# Sequence changes in a nanobody against a cyclic diguanosine monophosphate-binding protein

The target is a cyclic diguanosine monophosphate-binding protein, possibly one domain of it; both chains are numbered sequentially.

Target sequence: MSQQPAERRRFTRIAFDARTELGQGQSIWPVKLIDLSLKGLLIERPEPWLGDAQQDFSVEIHLTDEVEIKMDVQLTHQERGQLGFVCRHISLESIERLRRLIEFNLGDPQELERELGALIEV

Starting nanobody sequence: QVQLVESGGGLVQAGGSLRLSCAASGFTFDEYIVAWYRQAPGKEREWVAAILVEINGTKYADSVKGRFTISRDNAKNTVYLQMNSLKPEDTAVYYCYVSRSRSYWGQGTQVTVSA

Structure prediction before any mutation:
Amino acid sequence: MSQQPAERRRFTRIAFDARTELGQGQSIWPVKLIDLSLKGLLIERPEPWLGDAQQDFSVEIHLTDEVEIKMDVQLTHQERGQLGFVCRHISLESIERLRRLIEFNLGDPQELERELGALIEV
Amino acid sequence: QVQLVESGGGLVQAGGSLRLSCAASGFTFDEYIVAWYRQAPGKEREWVAAILVEINGTKYADSVKGRFTISRDNAKNTVYLQMNSLKPEDTAVYYCYVSRSRSYWGQGTQVTVSA
Repeated sequence: MSQQPAERRRFTRIAFDARTELGQGQSIWPVKLIDLSLKGLLIERPEPWLGDAQQDFSVEIHLTDEVEIKMDVQLTHQERGQLGFVCRHISLESIERLRRLIEFNLGDPQELERELGALIEV
Repeated sequence: QVQLVESGGGLVQAGGSLRLSCAASGFTFDEYIVAWYRQAPGKEREWVAAILVEINGTKYADSVKGRFTISRDNAKNTVYLQMNSLKPEDTAVYYCYVSRSRSYWGQGTQVTVSA
């Protein structure tokens, strides 16, 4: 049990009120983002929920009407109406936006450098 | 190459105001973090305020919230720090900082707030 909390504390999580869509095949769910990190994200489970946990999902986080973060994610955790995902694929543009968003929320670039090192080692 | 030029520092009495500018050159995109840091004599450099340019998001250190405002002029590639209700403890060299794929620092501008 201590492994999971330790890894989550290793990657800074931010709460950000952004329009977020979870997709799989032809299904699209508007979802409430709970937190976001360099490694992945946590959302409230949408209702109704018919996602296939054995297949990857797409995520779009709209920071503005014109600025977004996109990633392919894998469901790794379901509990208490929440879905936890780990990032499997992310474009250079999206990861740079995500990094800047996290750095901005931290207010200390040295902490982010440590997290980026940890992400590469994954 | 990125070049950062701070300006607008000076001597001001407590309760006064100053506006710092950071003019950037050597890049043409608006996907950056621009921040202000400050360093008082004998102290470590500390973060003051930041703007995430691509979403125009702003954030402030607790010690300056409500007194300082960071903003950007998109047309001029310039970021401002409006400093109001200045206190002697705001005395420091203020540095502009830009983070993109790597980080860049300006040379600093002195702000001195007299009692």

All structures are computed, and so is every judgement of whether a change strengthens, weakens or preserves binding; nothing here is measured.

1. The first variant combines I33R in CDR1 with L52V and G57P in CDR2. In the starting design, I33 sits against the target's R100, E103 and F104, L52 covers the target's R100, L101 and F104, and G57 only grazes F104. Regarding the target, the I33R, L52V, G57P variant is predicted to be a far worse binder than the working design, which stays unchanged. The model gives no reliable placement for the new residues. A likely factor is the charge of R33 beside the target's own R100, though the three changes cannot be separated.

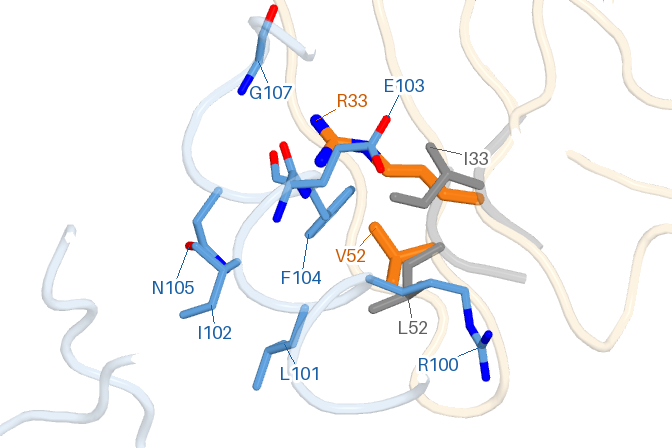
Close-up of I33R and L52V laid onto the earlier design's pose, with the old side chains in gray, the new ones in orange and target residues including R100, L101, E103 and F104 in blue. Throughout, dashed lines are the polar contacts of just the one model drawn; the discussion ignores those that don't recur across predictions.

2. This variant pairs I51V in CDR2 with S101K in CDR3. I51 has a marginal contact with the target's F104, and S101 has one with the target's R99. The I51V, S101K variant should bind the target about as well as the working design, by prediction, and neither change is kept. V51 still grazes F104, while K101 now rests against the target's E96. Elsewhere, the binder's E54 loses its salt bridge with the target's R97, which may offset what the lysine gains.

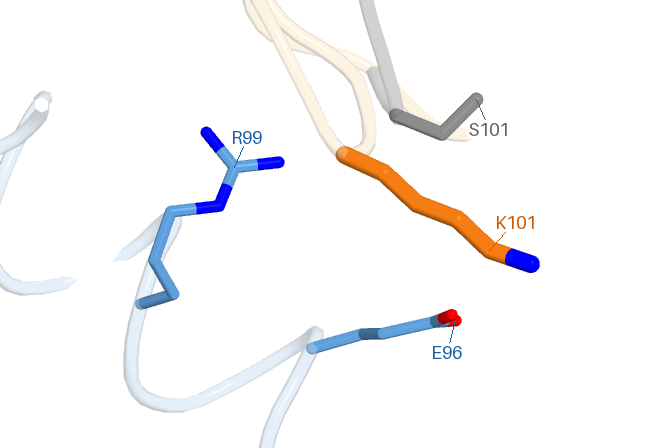
Close-up of S101K with the target's E96 and R99.

3. Here E31K in CDR1 joins R102G in CDR3. E31 forms salt bridges with the target's R97 and R100 but also lies near E93, which has the same charge; its backbone hydrogen-bonds to R100. R102 has no steady contact. Once the E31K, R102G variant is considered, predicted binding to the target is expected to increase relative to the working design, and both changes are carried forward. The pose shifts: K31 keeps the backbone hydrogen bond, K59 gains one to the backbone of the target's F104, and some contacts of I33, W47 and K59 disappear. Relief of the repulsion at E93 may contribute, but R102G is not tested apart from it.

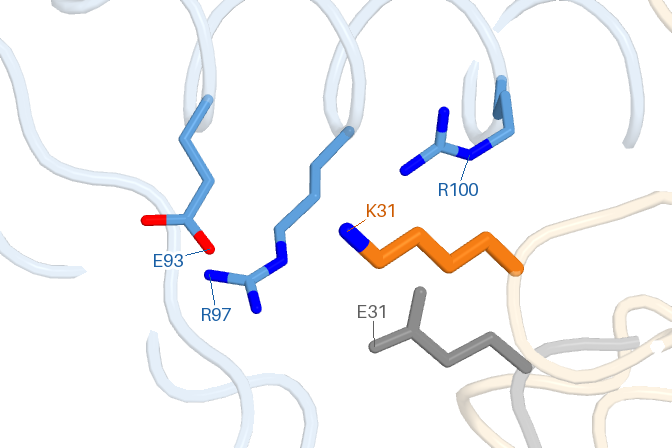
Close-up of E31K with the target's E93, R97 and R100.

4. A single CDR2 change, K59F, is made next. K59 lies along the target's F104 and hydrogen-bonds to that residue's backbone. Regarding the target, the K59F variant is, by prediction, a much poorer binder than the working design, so K59 is retained. The modelled complex is too uncertain to assign contacts to F59. The likely reason is that phenylalanine, despite its size, has no polar group with which to replace the lysine's hydrogen bond.

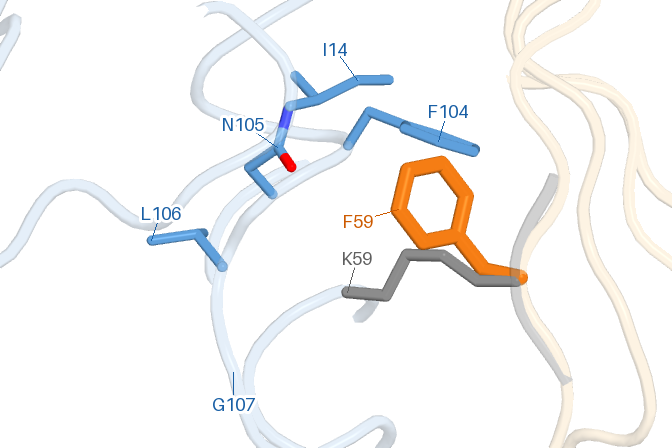
Close-up of K59F laid onto the earlier design's pose, with target residues including F104, N105 and L106.

5. Three changes are combined: I33K in CDR1, E54N in CDR2 and S101R in CDR3. I33 contacts the target's E103 and F104; E54 touches V67 and forms a salt bridge with R97; S101 has no lasting contact. The I33K, E54N, S101R variant should bind the target far less tightly than the working design, according to the prediction, and none of the three is adopted. No dependable interface emerges from the model. Asparagine is uncharged and cannot keep the salt bridge with R97, which may account for part of the loss.

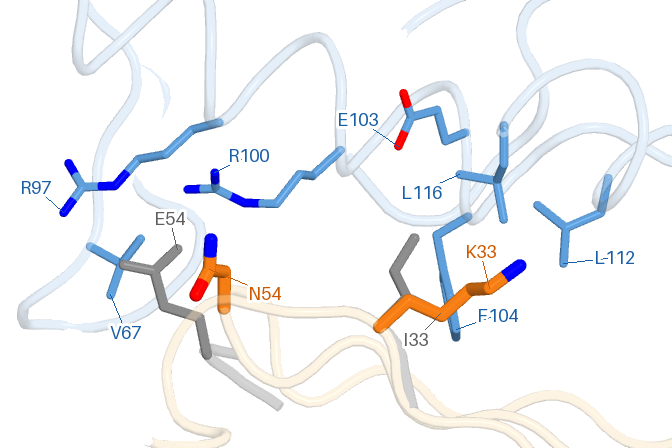
Close-up of I33K and E54N laid onto the earlier design's pose, with target residues including V67, R97, R100, E103 and F104.

6. The next variant carries I33N in CDR1, L52V in CDR2 and S103G in CDR3. I33 again lies against the target's E103 and F104, L52 covers L101 and F104, and S103 makes no steady contact. Once the I33N, L52V, S103G variant is considered, predicted binding to the target is expected to decrease greatly relative to the working design, which is left as it was. The new residues cannot be placed with confidence. Polar N33 is probably a poor partner for the aromatic ring of F104, although L52V may also matter.

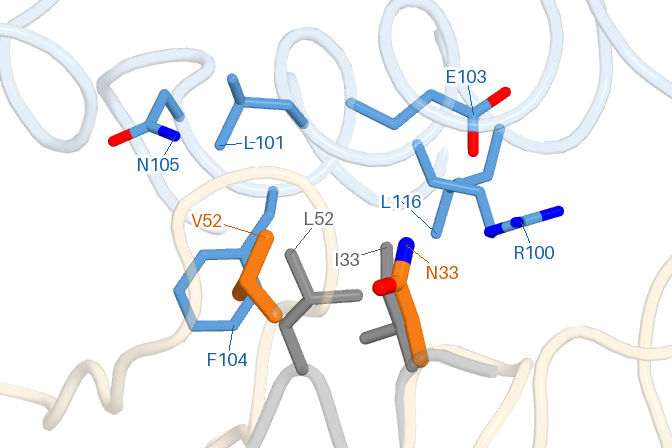
Close-up of I33N and L52V laid onto the earlier design's pose, with target residues including R100, L101, E103 and F104.

7. Two CDR3 serines are replaced, by S101L and S103H. Neither serine holds a steady contact with the target. Regarding the target, the S101L, S103H variant is predicted to be about as good a binder as the working design, and the serines remain. L101 and H103 also lack steady contacts, which fits the absence of a clear effect.

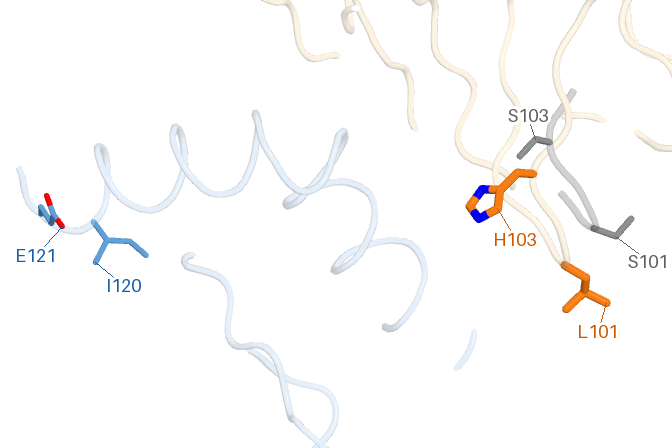
Close-up of S101L and S103H with the target's I120 and E121.

8. L52Y is a single change in CDR2. L52 rests on the target's L101 and F104. The L52Y variant should bind the target more tightly than the working design, as modelled, and Y52 is carried forward. The tyrosine still covers L101 and F104, reaches R100, and hydrogen-bonds to the backbone of R97; I33 also regains contact with R100. A larger aromatic side chain with a hydroxyl group probably suits this mixed greasy and polar surface better than leucine.

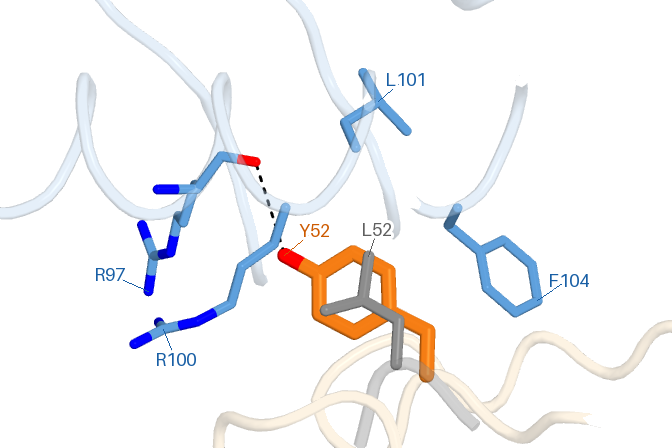
Close-up of L52Y with the target's R97, R100, L101 and F104.

9. This variant has Y32Q in CDR1 with Y52Q and K59V in CDR2. Y32 lies on the target's R100. Y52 holds the contacts just described, and K59 lies on F104 while hydrogen-bonding to the backbones of F104 and N105. Once the Y32Q, Y52Q, K59V variant is considered, binding to the target is expected, by prediction, to fall far below that of the working design, which is unchanged. The model offers no trustworthy contacts for the replacements. Valine cannot form the side-chain hydrogen bonds of K59, a probable part of the loss, but the changes are not separated.

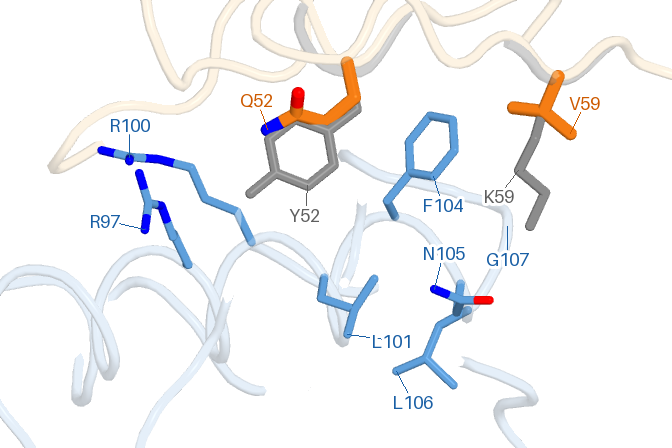
Close-up of Y52Q and K59V laid onto the earlier design's pose, with target residues including R97, R100, L101, F104 and N105.

10. I33D in CDR1 is combined with Y97E in CDR3. I33 contacts the target's R100, E103 and F104, and Y97 lightly meets P109. Regarding the target, the I33D, Y97E variant is a far worse binder than the working design in the prediction, and both original residues stay. Where D33 and E97 would settle is unclear from the model. An acidic D33 would probably be unwelcome near the target's E103, but Y97E may share in the effect.

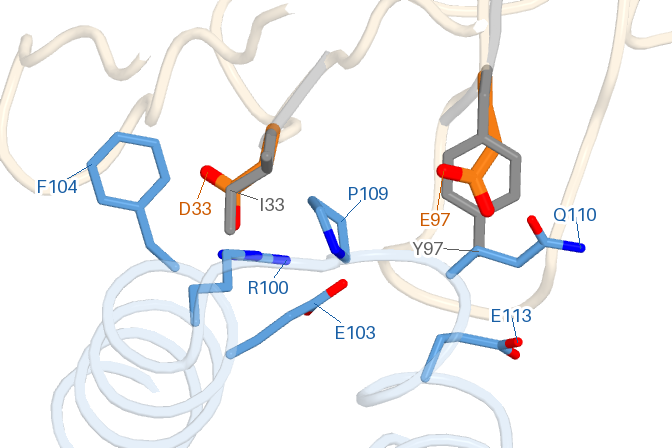
Close-up of I33D and Y97E laid onto the earlier design's pose, with target residues including R100, E103, F104, P109 and E113.

11. The three changes here are Y32Q and I33L in CDR1 and G57S in CDR2. Y32 lies on the target's R100, I33 contacts R100, E103 and F104, and G57 skims F104. The Y32Q, I33L, G57S variant should bind the target more tightly than the working design, on the computed evidence, and all three changes are carried forward. Q32 touches R100 only lightly, L33 keeps the contacts of I33, and S57 now rests on F104. The binder's S99 gains hydrogen bonds to the target's R99, while K59 loses its bond to the F104 backbone. The added contact of S57 may help, but no single change can be credited.

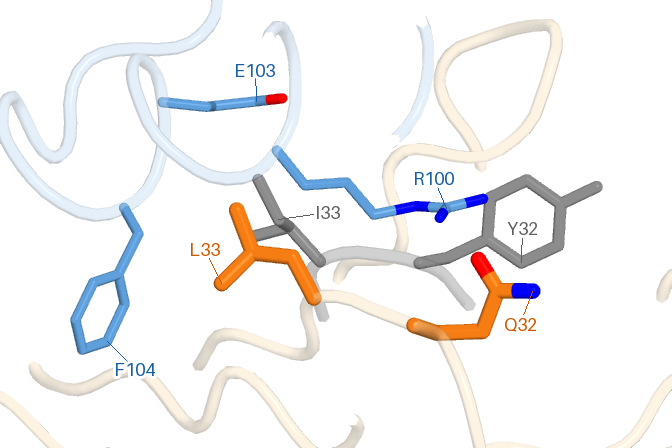
Close-up of Y32Q and I33L with the target's R100, E103 and F104.

12. K31P and L33I in CDR1 accompany S99G in CDR3. K31 forms a salt bridge with the target's E93, lies near like-charged R97, and hydrogen-bonds through its backbone to R100. L33 contacts R100, E103 and F104, and S99 hydrogen-bonds to R99 and E103. Once the K31P, L33I, S99G variant is considered, predicted binding to the target is expected to decrease relative to the working design, which keeps its residues. P31 has no steady contact, I33 loses R100, and G99 only brushes R100. New contacts from Q32, Y52 and Y97 do not appear to compensate. Proline and glycine lack the polar side chains they replace, a plausible cause.

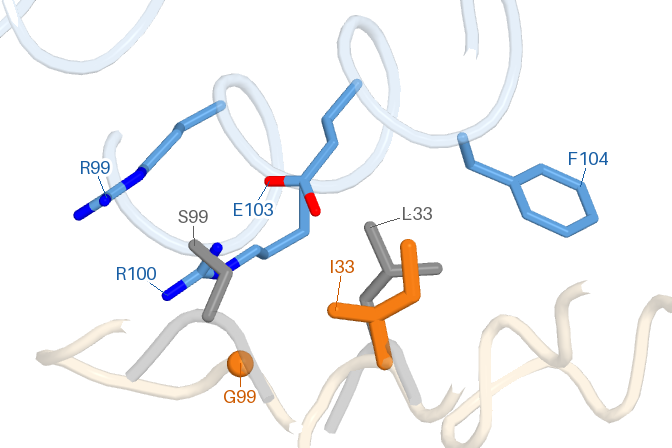
Close-up of L33I and S99G with the target's R99, R100, E103 and F104.

13. Y52N and E54S in CDR2 are joined by S103D in CDR3. Y52 covers the target's R100, L101 and F104 and hydrogen-bonds to the R97 backbone; E54 touches V67 and pairs with R97; S103 slightly contacts E113. Regarding the target, the Y52N, E54S, S103D variant is expected, by prediction, to be a much weaker binder than the working design, and nothing is carried forward. Its interface is not reliably resolved. Loss of the tyrosine's aromatic surface is a likely contributor, alongside the lost charge of E54.

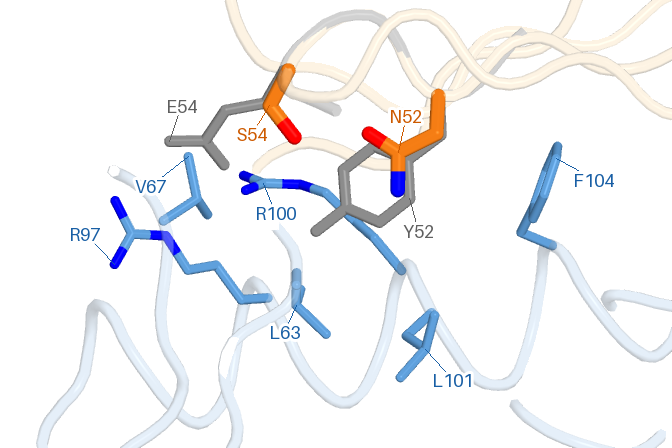
Close-up of Y52N and E54S laid onto the earlier design's pose, with target residues including V67, R97, R100, L101 and F104.

14. Q32W is tested alone in CDR1. Q32 has only a faint contact with the target's R100. The Q32W variant should bind the target less tightly than the working design, by prediction, so Q32 stays. W32 touches R100 no more firmly, and the backbone hydrogen bond from the binder's S99 to the target's R99 is lost. The bulk of tryptophan gains nothing visible here, but the contacts do not fully explain the decline.

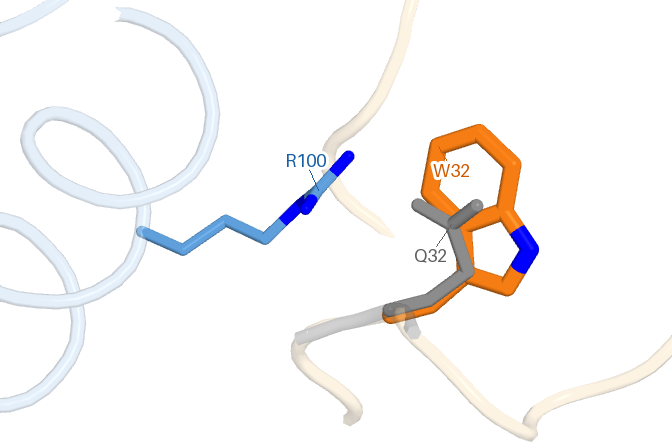
Close-up of Q32W with the target's R100.

15. S103G is a single CDR3 change. S103 is in slight contact with the target's E113. Once the S103G variant is considered, predicted binding to the target is expected to stay about level with the working design, and S103 is kept. G103 has no steady contact. So little is lost with the serine side chain that a neutral result is unsurprising.

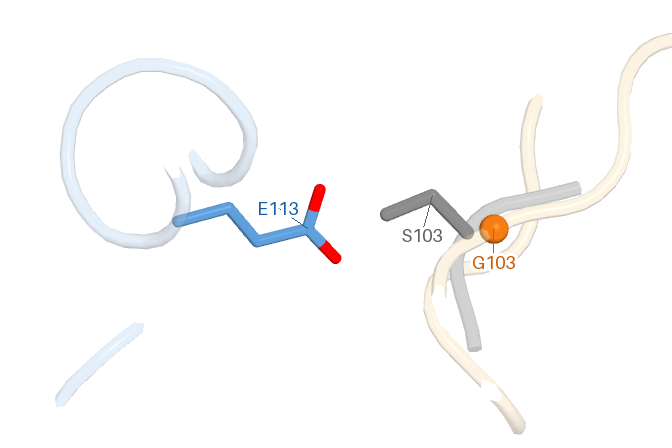
Close-up of S103G with the target's E113.

16. F29I in CDR1, V53I in CDR2 and R100G in CDR3 are introduced together. F29 and V53 have no steady contact, and the binder's R100 just reaches the target's R99. Regarding the target, the F29I, V53I, R100G variant is predicted to be a better binder than the working design, and all three changes are carried forward. I29 and I53 remain without contacts, and G100 still only skirts R99. Q32 gains a hydrogen bond to the target's R100, while S99 loses its backbone bond to R99. Removing one arginine from beside another may ease repulsion, though the changes are not tested singly.

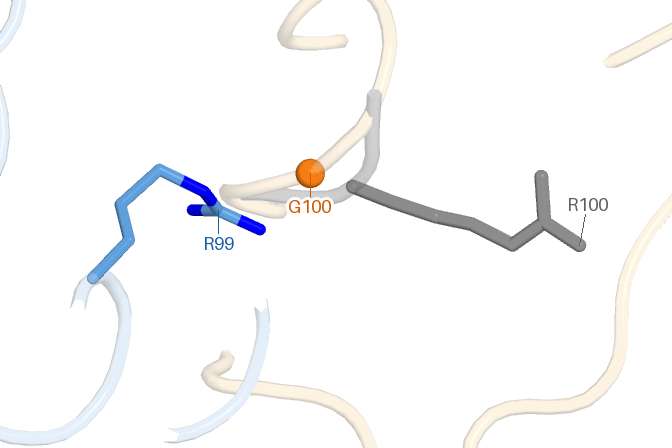
Close-up of R100G with the target's R99.

17. Y52L restores the original leucine in CDR2. Y52 covers the target's R100, L101 and F104 and hydrogen-bonds to the backbone of R97. The Y52L variant should bind the target less tightly than the working design, as predicted, and Y52 is retained. L52 still covers the same three residues, but the bond to R97 is gone, as is that between Q32 and the target's R100. The missing tyrosine hydroxyl is the likely reason.

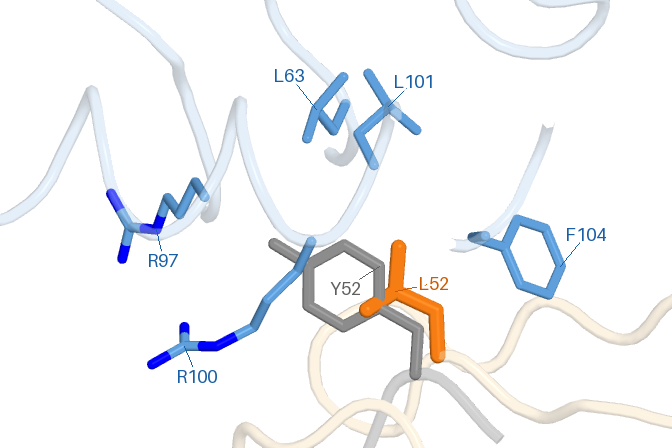
Close-up of Y52L with the target's L63, R97, R100, L101 and F104.

18. K31L in CDR1 is combined with S99T and S103T in CDR3. K31 pairs with the target's E93 and hydrogen-bonds through its backbone to R100; S99 hydrogen-bonds to R99 and E103, and S103 to E113. Once the K31L, S99T, S103T variant is considered, binding to the target is expected, by prediction, to decrease relative to the working design, which stands. L31 barely meets R100, T99 keeps only the bond to E103, and T103 retains its bond to E113 with added contact. Uncharged leucine cannot pair with E93, which may explain part of the decline.

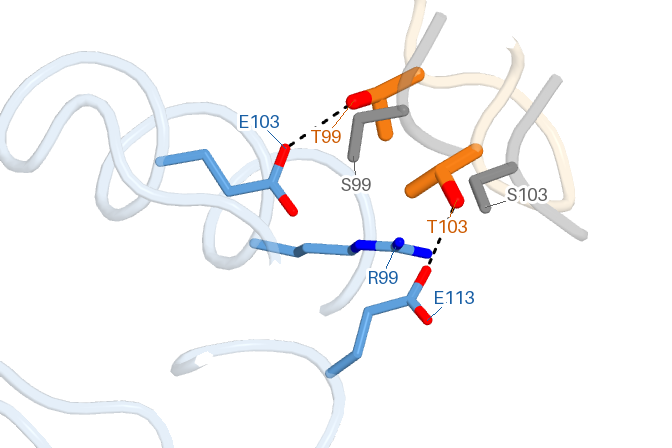
Close-up of S99T and S103T with the target's R99, E103 and E113.

The best design overall is the one carrying F29I, E31K, Y32Q, I33L, L52Y, V53I, G57S, R100G and R102G, predicted to bind far better than the start.

Final nanobody sequence: QVQLVESGGGLVQAGGSLRLSCAASGFTIDKQLVAWYRQAPGKEREWVAAIYIEINSTKYADSVKGRFTISRDNAKNTVYLQMNSLKPEDTAVYYCYVSGSGSYWGQGTQVTVSA

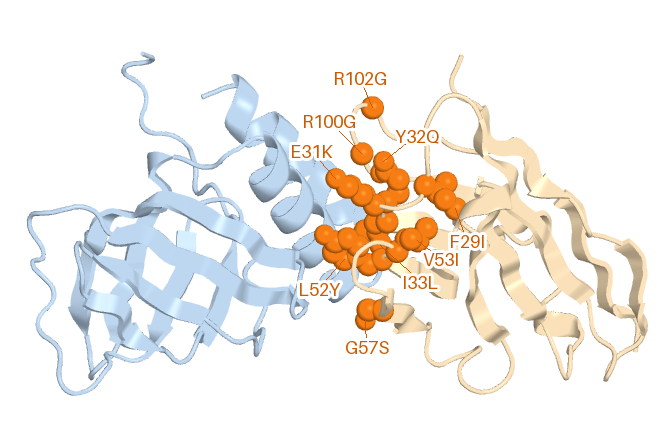
The whole final complex, with the target in pale blue, the binder in pale orange and the side chains that differ from the start as orange spheres.

The predictions favor a binder that covers the target's F104 and the helix around it while answering the nearby charges. The clearest lesson is at position 52: tyrosine gains over leucine, and returning to leucine loses. Position 59 favors lysine, since phenylalanine alone is strongly unfavorable. Position 33 appears to need a greasy leucine or isoleucine; arginine, lysine, asparagine and aspartate all appear in much weaker variants, though always with other changes.

Charge matters at the edges. Lysine at 31 suits the target's E93, and glutamate at 54 suits R97, but the evidence for both comes from combined changes. Glutamine at 32 is preferable to tryptophan. Serine at 57 and glycine at 100 belong to improved combinations, and serine at 99 is best left alone, since glycine and threonine there both accompany weaker predictions. Positions 101 and 103 tolerate several replacements without clear benefit. What to avoid, then, is charge or polarity at 33, loss of the hydrogen-bonding side chains at 52 and 59, and bulk at 32 that brings no new contact.